The target is a DUF2147 domain-containing protein from Paracoccaceae.

Target sequence: MKLKTAVAALIAALTSAAAATADPTGLWKTEANDEGSYLVVDIGPCADRLCGVIVDARDKAGISRESYENLGRQIITDMAPDGANKWDDGEIWAPDEDKTYSASMELNGDVLEVEGCLLVFCRGQNWTRAE

Starting binder sequence: NPDNISQMKPKEMYSIETILALTRQSLEKAKEEEDESVLEKVVIVLEDLLEPDPNGEFFYNQGEMTEEKREEAEELLEEAEEALEEVREKNRRQ

This is the structural model for those sequences.
């Protein structure tokens, strides 16, 4: 009667290997500016790509501002998968400049490396989980 | 000012001389290929170099903006704007 249990355990171990894909969705804090203020961006699906929307603006103490004119604006647009932990071919809007850059992202642990380029001239930030 | 919250920092610093050389290279290729998108980006880079947004940050190492470098940037901008207008005109006809 005990031989049946051992066979089932081996089969279950083989089927669990397929799951690990980096997941960039959720709430992200941008890098703080010189005053310690930052945005919170909600990255989620938009069609078959990823988009990010500004859902909060916070001071250095982490307190939400009562008003922020760009709340609800889309900052990340149409990021396409480019490997297990990378996304490319999207756009990032820089609110302070009102300019749109070609964008890419790479997820390394709890850090999302975000990059925007005009020609070969690139800028970037490291975003961290808000929760 | 809420718009200064999400600044991106330059990944590399460039001299103005290097910015002009790399931008000229991109302009020459974009003119050959009639690449409207790259021509638009060339214009943006040169406008930023010549007249930085007073509410924005410089993302490049500016170094010294000499009269000679300013004149080169202005010449490249005129060339890029002319090329962009020509490519846009062709694209409207198609």
């Amino acid at each position: 009667m005990k031989l049946k249990t051992a066979v089932a355990a081996l089969i279950a171990a083989l089927t669990s290997a397929a799951a690990a894909t980096a997941d960039p969705t959720g709430l992200w804090k941008t890098e703080a500016n010189d005053e310690g203020s930052y945005l919170v961006v909600d990255i989620g699906p938009c069609a078959d790509r990823l988009c990010g929307v500004i859902v909060d603006a916070r001071d250095k103490a982490g307190i939400s501002r009562e008003s922020y004119e760009n709340l609800g604006r889309q900052i990340i647009t149409d990021m396409a998968p480019d490997g297990a932990n990378k996304w490319d071919d999207g756009e990032i809007w820089a609110p302070d400049e009102d300019k749109t850059y070609s964008a890419s992202m790479e997820l390394n642990g709890d850090v999302l490396e975000v990059e925007g380029c005009l020609l070969v001239f690139c800028r970037g930030q490291n975003w961290t989980r808000a929760e | 000012n809420p718009d200064n919250i999400s600044q991106m920092k330059p990944k590399e610093m460039y001299s103005i001389e290097t910015i002009l050389a790399l931008t000229r290279q991109s302009l020459e290729k974009a003119k050959e290929e009639e690449d409207e998108s790259v021509l638009e980006k060339v214009v943006i880079v040169l406008e930023d170099l010549l007249e930085p947004d007073p509410n924005g940050e410089f993302f490049y190492n500016q170094g010294e903006m000499t009269e000679e470098k300013r004149e080169e940037a202005e010449e490249l901008l005129e060339e890029a704007e002319e090329a962009l207008e020509e490519v846009r005109e062709k694209n409207r006809r198609q």

Every structure and effect described here comes from a computer prediction of the interface, not from measurement.

## Binder position 55

Is the mutant with histidine in place of Asn55 predicted to bind more strongly than the starting design?

Prediction: No, the two are about equivalent. Asn55 sits in a loop and only grazes the target's Asp96, and histidine finds no lasting partner. The starting design remains the reference, the best design so far, on which each mutant is built.

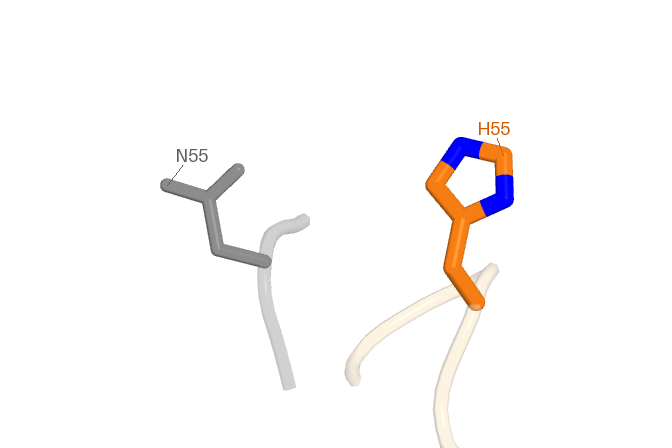
Histidine (orange) in place of Asn55 (gray), with the old binder overlaid on the new pose; target residues, blue when shown, are too distant to appear. In every panel, a dashed line is a polar contact in that particular model; the text counts only contacts that most of the models share.

## Binder positions 11 and 44

Is any binding penalty expected from glycine in place of Lys11 together with lysine in place of Ile44?

Prediction: Yes, a penalty. Lys11, in a loop, lies against the target's Glu115, Cys122 and Arg123 and shares a backbone hydrogen bond with Cys122, whereas glycine merely brushes Cys122. In helix 2, Ile44 rests on the target's Lys99 and Leu118, while lysine only skims Thr100 and Leu118. Either loss could be responsible, and a new salt bridge from binder Lys9 to target Glu31 does not compensate. Neither replacement is kept.

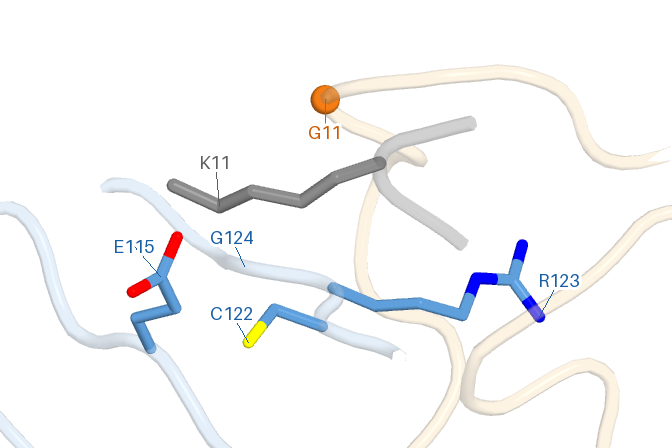
Glycine in place of Lys11, with target residues Glu115, Cys122, Arg123 and Gly124.

## Binder position 7

Should valine in place of Gln7 count as a predicted gain in binding?

Prediction: No, binding is neutral. This loop residue hydrogen-bonds to the target's Gln125 through its backbone, so the bond survives the replacement. Valine adds nonpolar contact with the target's Ile75, Ala94 and Pro95, but binder Met8 loses its packing against Gln125. The reference is unchanged.

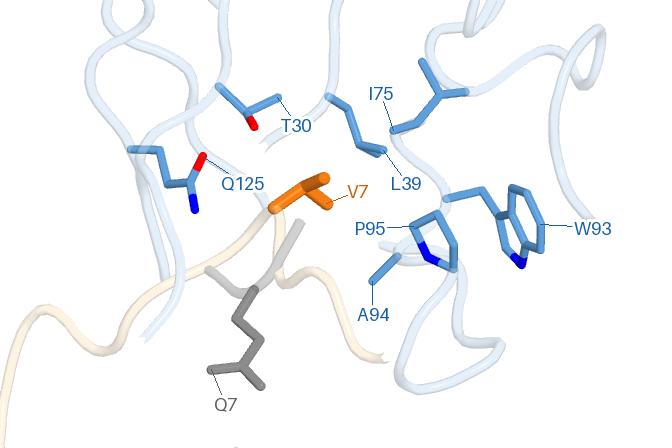
Valine in place of Gln7, among target residues including Ile75, Ala94, Pro95 and Gln125.

## Binder position 6

Does arginine in place of Ser6 improve modelled binding to the target?

Prediction: No, it is roughly neutral. The loop serine makes glancing contact with the target's Leu39, Pro95, Asp96 and Gln125. Arginine is just as loosely engaged, near the target's Asp96 and Arg123, and its charge yields no salt bridge. Ser6 stays.

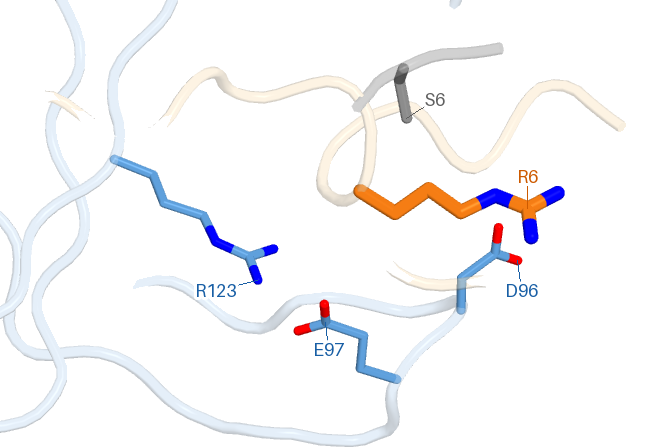
Arginine in place of Ser6, with the old binder overlaid on the new pose, near target Asp96, Glu97 and Arg123.

## Binder position 57

Does asparagine in place of Glu57 represent an improvement in computed binding?

Prediction: No, binding is neither better nor worse. Glu57, in a loop, has no consistent contact with the target. Asparagine gains a hydrogen bond to the target's Arg123, but through its backbone, which needs no particular side chain. The replacement is not kept.

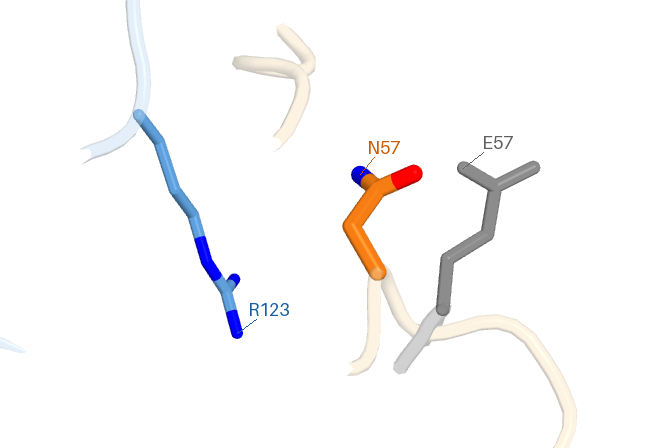
Asparagine in place of Glu57 beside target Arg123, with the old binder superimposed on the new pose.

## Binder positions 19 and 55

With valine in place of Ile19 and arginine in place of Asn55, is the mutant expected to bind more strongly than the reference?

Prediction: No, it is about equivalent. In helix 1, valine is one carbon smaller than isoleucine but still meets the target's Phe121. The loop arginine comes near the target's acidic Asp96 and Glu97 without forming a salt bridge to either. The reference stands.

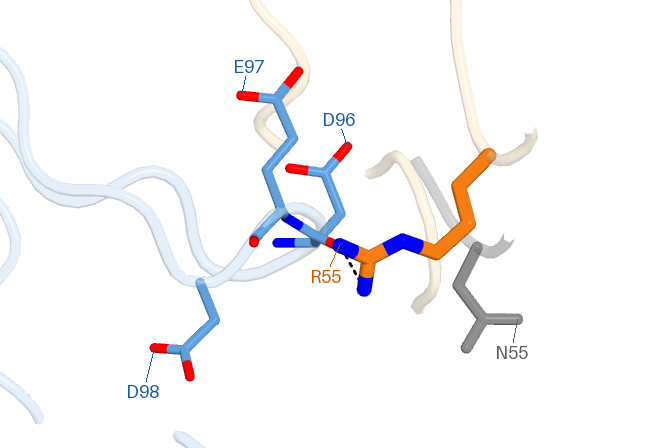
Arginine in place of Asn55, near target Asp96, Glu97 and Asp98.

## Binder position 59

Is there a predicted binding penalty from arginine in place of Phe59?

Prediction: None, and no bonus either. The loop phenylalanine leans on the target's Arg123, a contact that arginine gives up. Elsewhere, binder Asn4 gains hydrogen bonds to the target's Thr30, Glu31 and Gln125, which may offset the loss. Phe59 is retained.

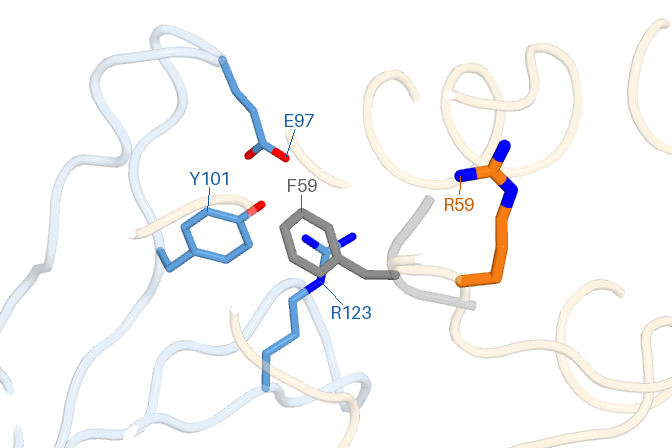
Arginine in place of Phe59, with target Glu97, Tyr101 and Arg123.

## Binder position 3

Should isoleucine in place of Asp3 be considered a gain in modelled binding?

Prediction: No, binding is neutral. In its loop, Asp3 hydrogen-bonds to the target's Asn70 and the backbone of Asp96 and lies against Pro95 and Asp96, but it is also near the like-charged Glu69. Isoleucine exchanges all of this for packing against the target's Thr30 and Leu39. Relief from repulsion and new packing may balance the lost bonds, and Asp3 stays.

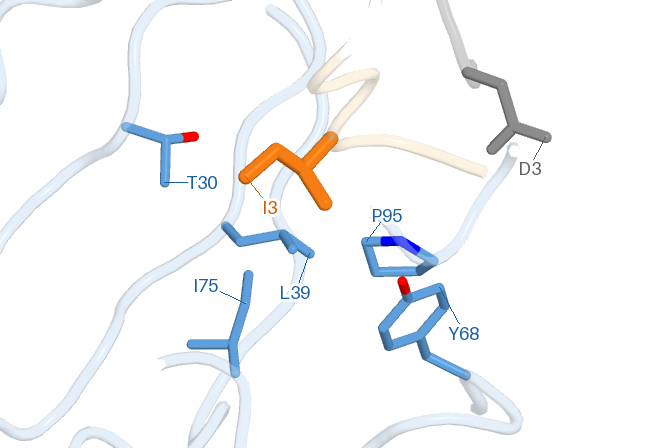
Isoleucine in place of Asp3, with the old binder overlaid on the new pose, near target residues including Thr30, Leu39 and Pro95.

## Binder position 22

Does glutamine in place of Leu22 improve predicted binding?

Prediction: No, it is roughly neutral. Both side chains reach from helix 1 to the target's Val120 and Phe121, suggesting that this spot tolerates a polar residue of similar size. The reference keeps leucine.

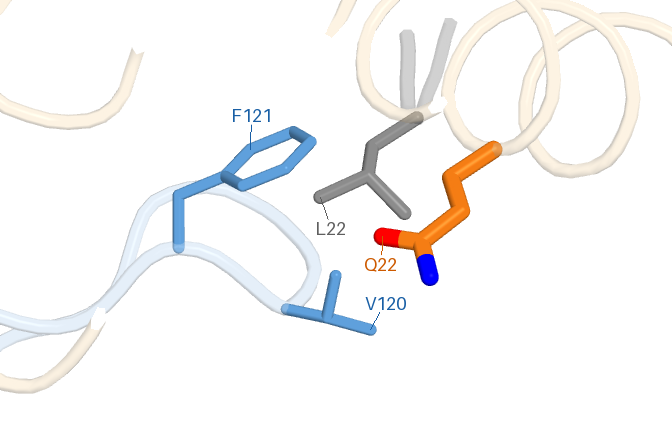
Glutamine in place of Leu22, beside target Val120 and Phe121.

## Binder position 56

Does valine in place of Gly56 represent an improvement in expected binding?

Prediction: Yes, an improvement. Glycine has no side chain and makes no lasting contact, while valine reaches from this loop to rest against the target's Glu97. Binder Met8 also gains a backbone hydrogen bond to target Arg123, and binder Thr23 meets target Leu119. The added contacts may explain the gain, and the branched valine may also stiffen the loop. This mutant becomes the reference.

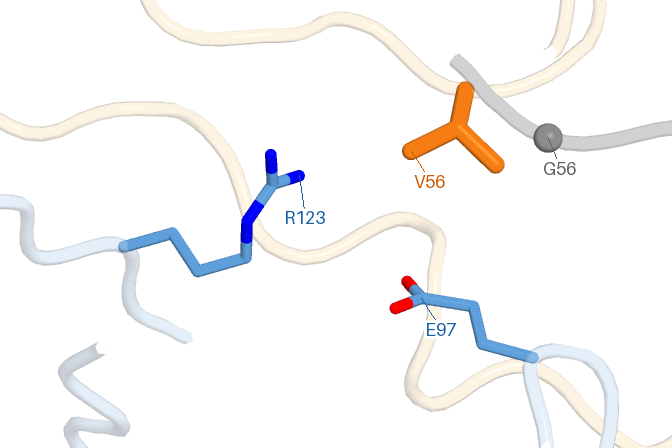
Valine in place of Gly56, with the old binder superimposed on the new pose, near target Glu97 and Arg123.

## Binder position 12

Is the mutant with lysine in place of Glu12 computed to bind more strongly than the reference?

Prediction: Yes, more strongly. Either loop residue only brushes the target's Cys122, so direct contacts do not explain the result. The charge reversal may act indirectly: binder Asp3 gains a salt bridge to target Arg65 and a backbone hydrogen bond to target Asn33, and the backbone of binder Asn4 bonds to target Asp96. Lys12 joins Val56 in the reference.

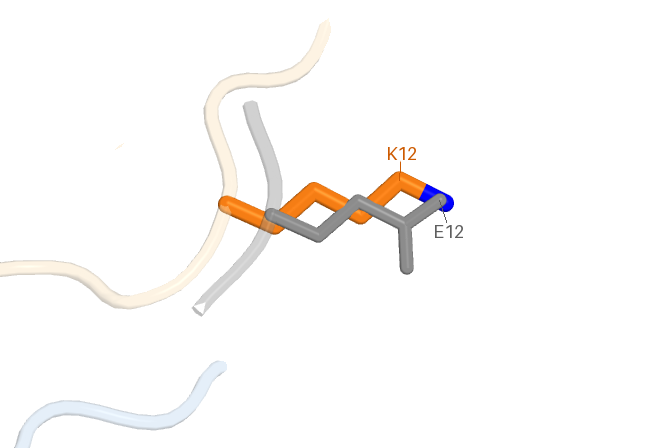
Lysine in place of Glu12, with no target residue near enough to be drawn.

## Binder positions 8 and 58

Is any binding penalty expected from phenylalanine in place of Met8 together with proline in place of Phe58?

Prediction: None; the pair brings a bonus. Both positions lie in loops. Like methionine, Phe8 nestles against the target's Ile92, Arg123, Gly124 and Gln125, but it contacts Ala94 instead of Tyr101, and its backbone bonds to Arg123. Position 58 only grazes the target's Arg123 before and after.

A rigid aromatic ring may fill the space over these target strands better, and proline may restrain its loop, but their effects cannot be separated here. Both are carried into the reference.

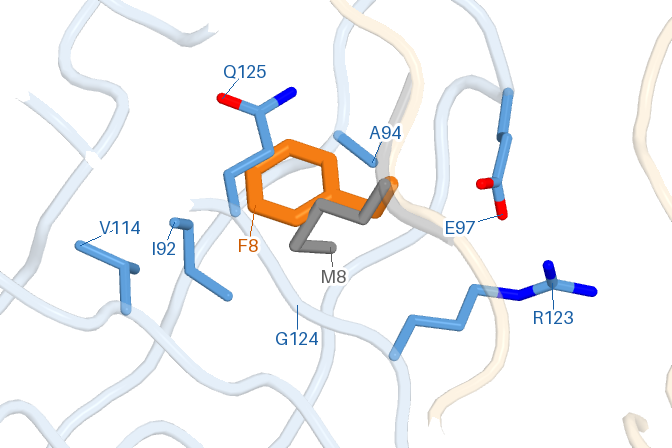
Phenylalanine in place of Met8, among target residues including Ile92, Ala94, Arg123, Gly124 and Gln125.

## Binder position 9

Should phenylalanine in place of Lys9 count as a gain in predicted binding?

Prediction: No, it loses binding. Both loop residues make the same backbone hydrogen bond to the target's Gly124, so the contacts leave the loss unexplained. Lysine's charge may matter, since it pairs with the target's Glu31 in some earlier mutants, though not in the reference. Lys9 stays.

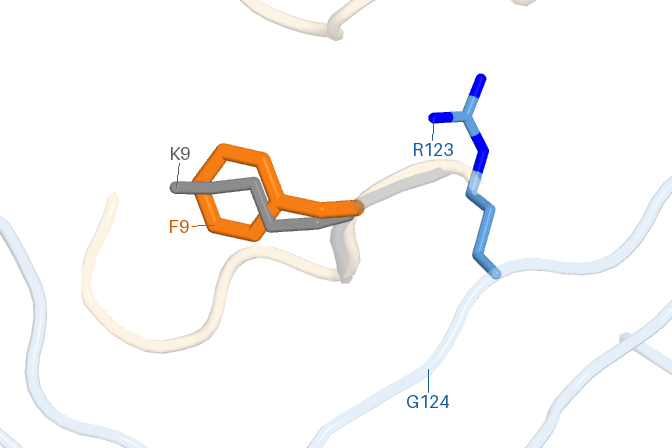
Phenylalanine in place of Lys9, beside target Arg123 and Gly124.

## Binder positions 38 and 59

Do tyrosine in place of Val38 and tryptophan in place of Phe59 improve computed binding?

Prediction: No, together they are roughly neutral. In helix 2, tyrosine settles against the target's Leu119, which valine hardly reaches. In the current reference, Phe59 contacts the target's Phe121, Cys122 and Arg123; tryptophan lies against Tyr101, Phe121 and Arg123 and hydrogen-bonds to the backbone of Cys122. The larger rings add contact without a clear benefit, and neither is kept.

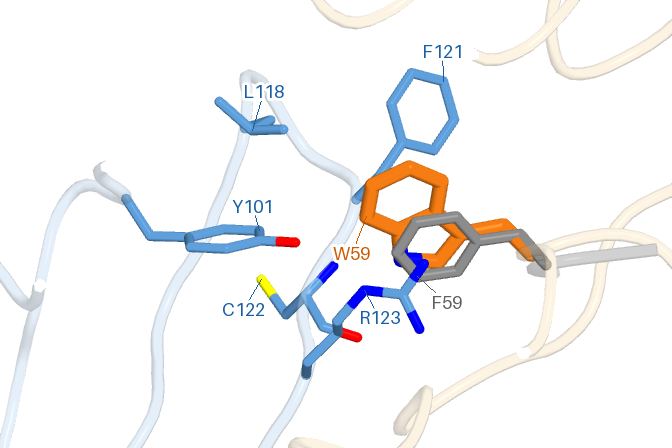
Tryptophan in place of Phe59, with target Tyr101, Leu118, Phe121, Cys122 and Arg123.

## Binder position 48

Does leucine in place of Asp48 represent an improvement in modelled binding?

Prediction: No, a large regression. Asp48, in helix 2, forms a salt bridge with the target's Lys99. Leucine still touches that lysine but cannot pair with its charge, which is probably the main cost. Farther away, binder Ser6 loses its contacts with target Leu39 and Gln125, and binder Phe8 parts from target Ala94. The reference keeps Asp48.

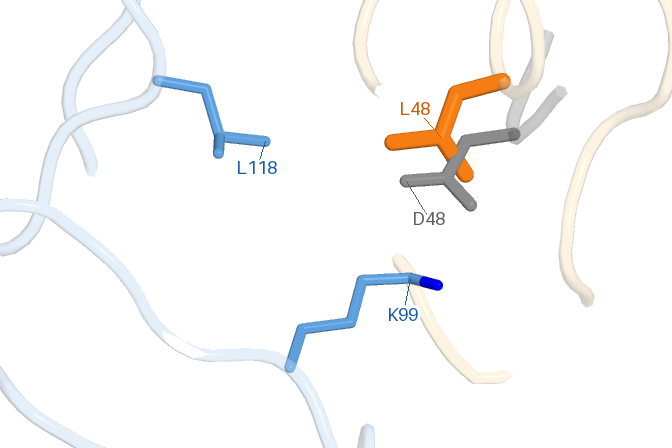
Leucine in place of Asp48, beside target Lys99 and Leu118.

## Binder positions 8 and 57

With asparagine in place of Phe8 and tyrosine in place of Glu57, is the mutant predicted to bind more strongly than the reference?

Prediction: No, far more weakly. The small, polar asparagine adds a hydrogen bond to the backbone of the target's Gly124 but loses the ring's packing against Ile92, Ala94 and Arg123. Tyrosine preserves the backbone bond to target Arg123 that Glu57 makes in the current reference. Lost nonpolar contact at position 8 is the likelier cause, although neither replacement is tested alone. Both are dropped.

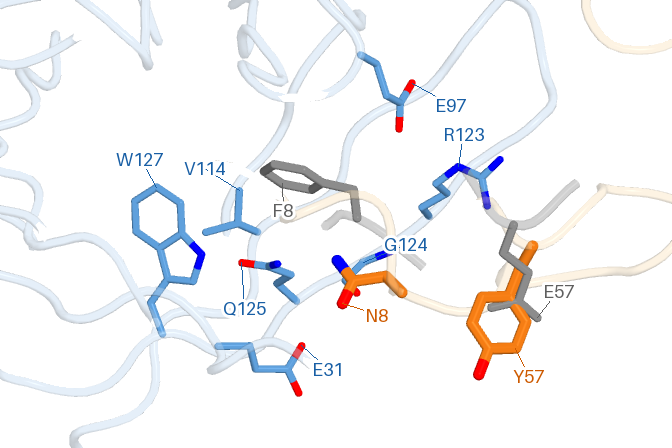
Asparagine in place of Phe8 and tyrosine in place of Glu57, with target residues including Glu97, Arg123, Gly124 and Gln125.

## Binder position 56 again

Is there a computed binding penalty from arginine in place of Val56?

Prediction: Yes, a large penalty. Where valine simply rests on the target's Glu97, arginine adds a salt bridge to it and a hydrogen bond to target Tyr101. However, it also brings a positive charge close to the target's Lys99 and Arg123, and binder Lys11 loses its salt bridge to target Glu115. Repulsion and disruption elsewhere plausibly outweigh the new bonds. Val56 stays.

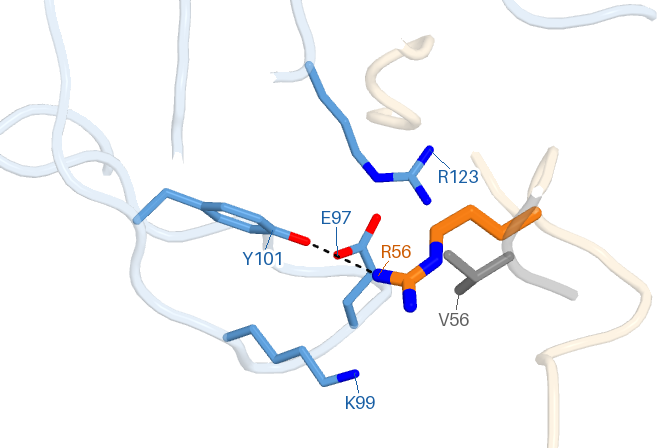
Arginine in place of Val56, among target Glu97, Lys99, Tyr101 and Arg123.

## Binder position 37

Should aspartate in place of Ser37 be considered a gain in expected binding?

Prediction: No, binding is neutral. Neither residue at this helix 2 position engages the target consistently, so the added charge has no partner there. The reference is unchanged.

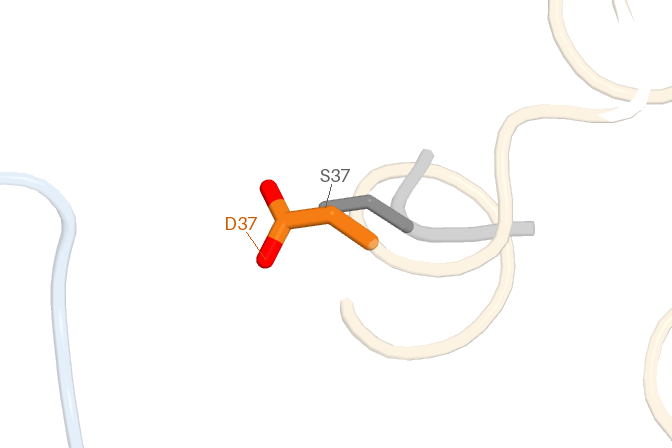
Aspartate in place of Ser37, with no target residue close enough to appear.

## What the predictions favor

The best design overall has phenylalanine in place of Met8, lysine in place of Glu12, valine in place of Gly56 and proline in place of Phe58. It is predicted to bind far better than the starting design, and its interface is modelled with confidence.

Final binder sequence: NPDNISQFKPKKMYSIETILALTRQSLEKAKEEEDESVLEKVVIVLEDLLEPDPNVEPFYNQGEMTEEKREEAEELLEEAEEALEEVREKNRRQ

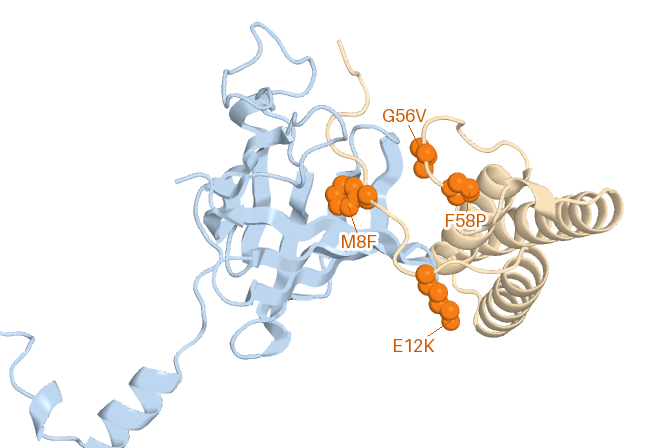
The whole final complex, with the target in pale blue, the binder in pale orange and the side chains that differ from the start as orange spheres.

The predictions favor a binder loop, at positions 7 to 11, whose backbone hydrogen-bonds along the target strand from Cys122 to Gln125. Within it, they favor a large nonpolar side chain at position 8 over target Ile92 and Ala94, lysine rather than phenylalanine at 9, and lysine at 11 beside target Glu115. The evidence for positions 8 and 11 comes from paired replacements. Lysine is also preferred to glutamate at neighbouring position 12.

The binder's helices cover the target's nonpolar stretch from Leu118 to Phe121, using residues such as Ile19, Leu22, Val42, Ile44 and Val45, with some latitude at 19 and 22. Beside that patch, the predictions strongly favor an acidic side chain at binder position 48 facing target Lys99. At binder position 56, they favor a compact, uncharged side chain against target Glu97.

The changes to avoid are removing the charge at position 48, placing arginine at 56 near the target's Lys99 and Arg123, and probably shrinking the side chains at 8 or 11. Extra contact alone, as at binder positions 7, 38 and 59, brings no predicted gain.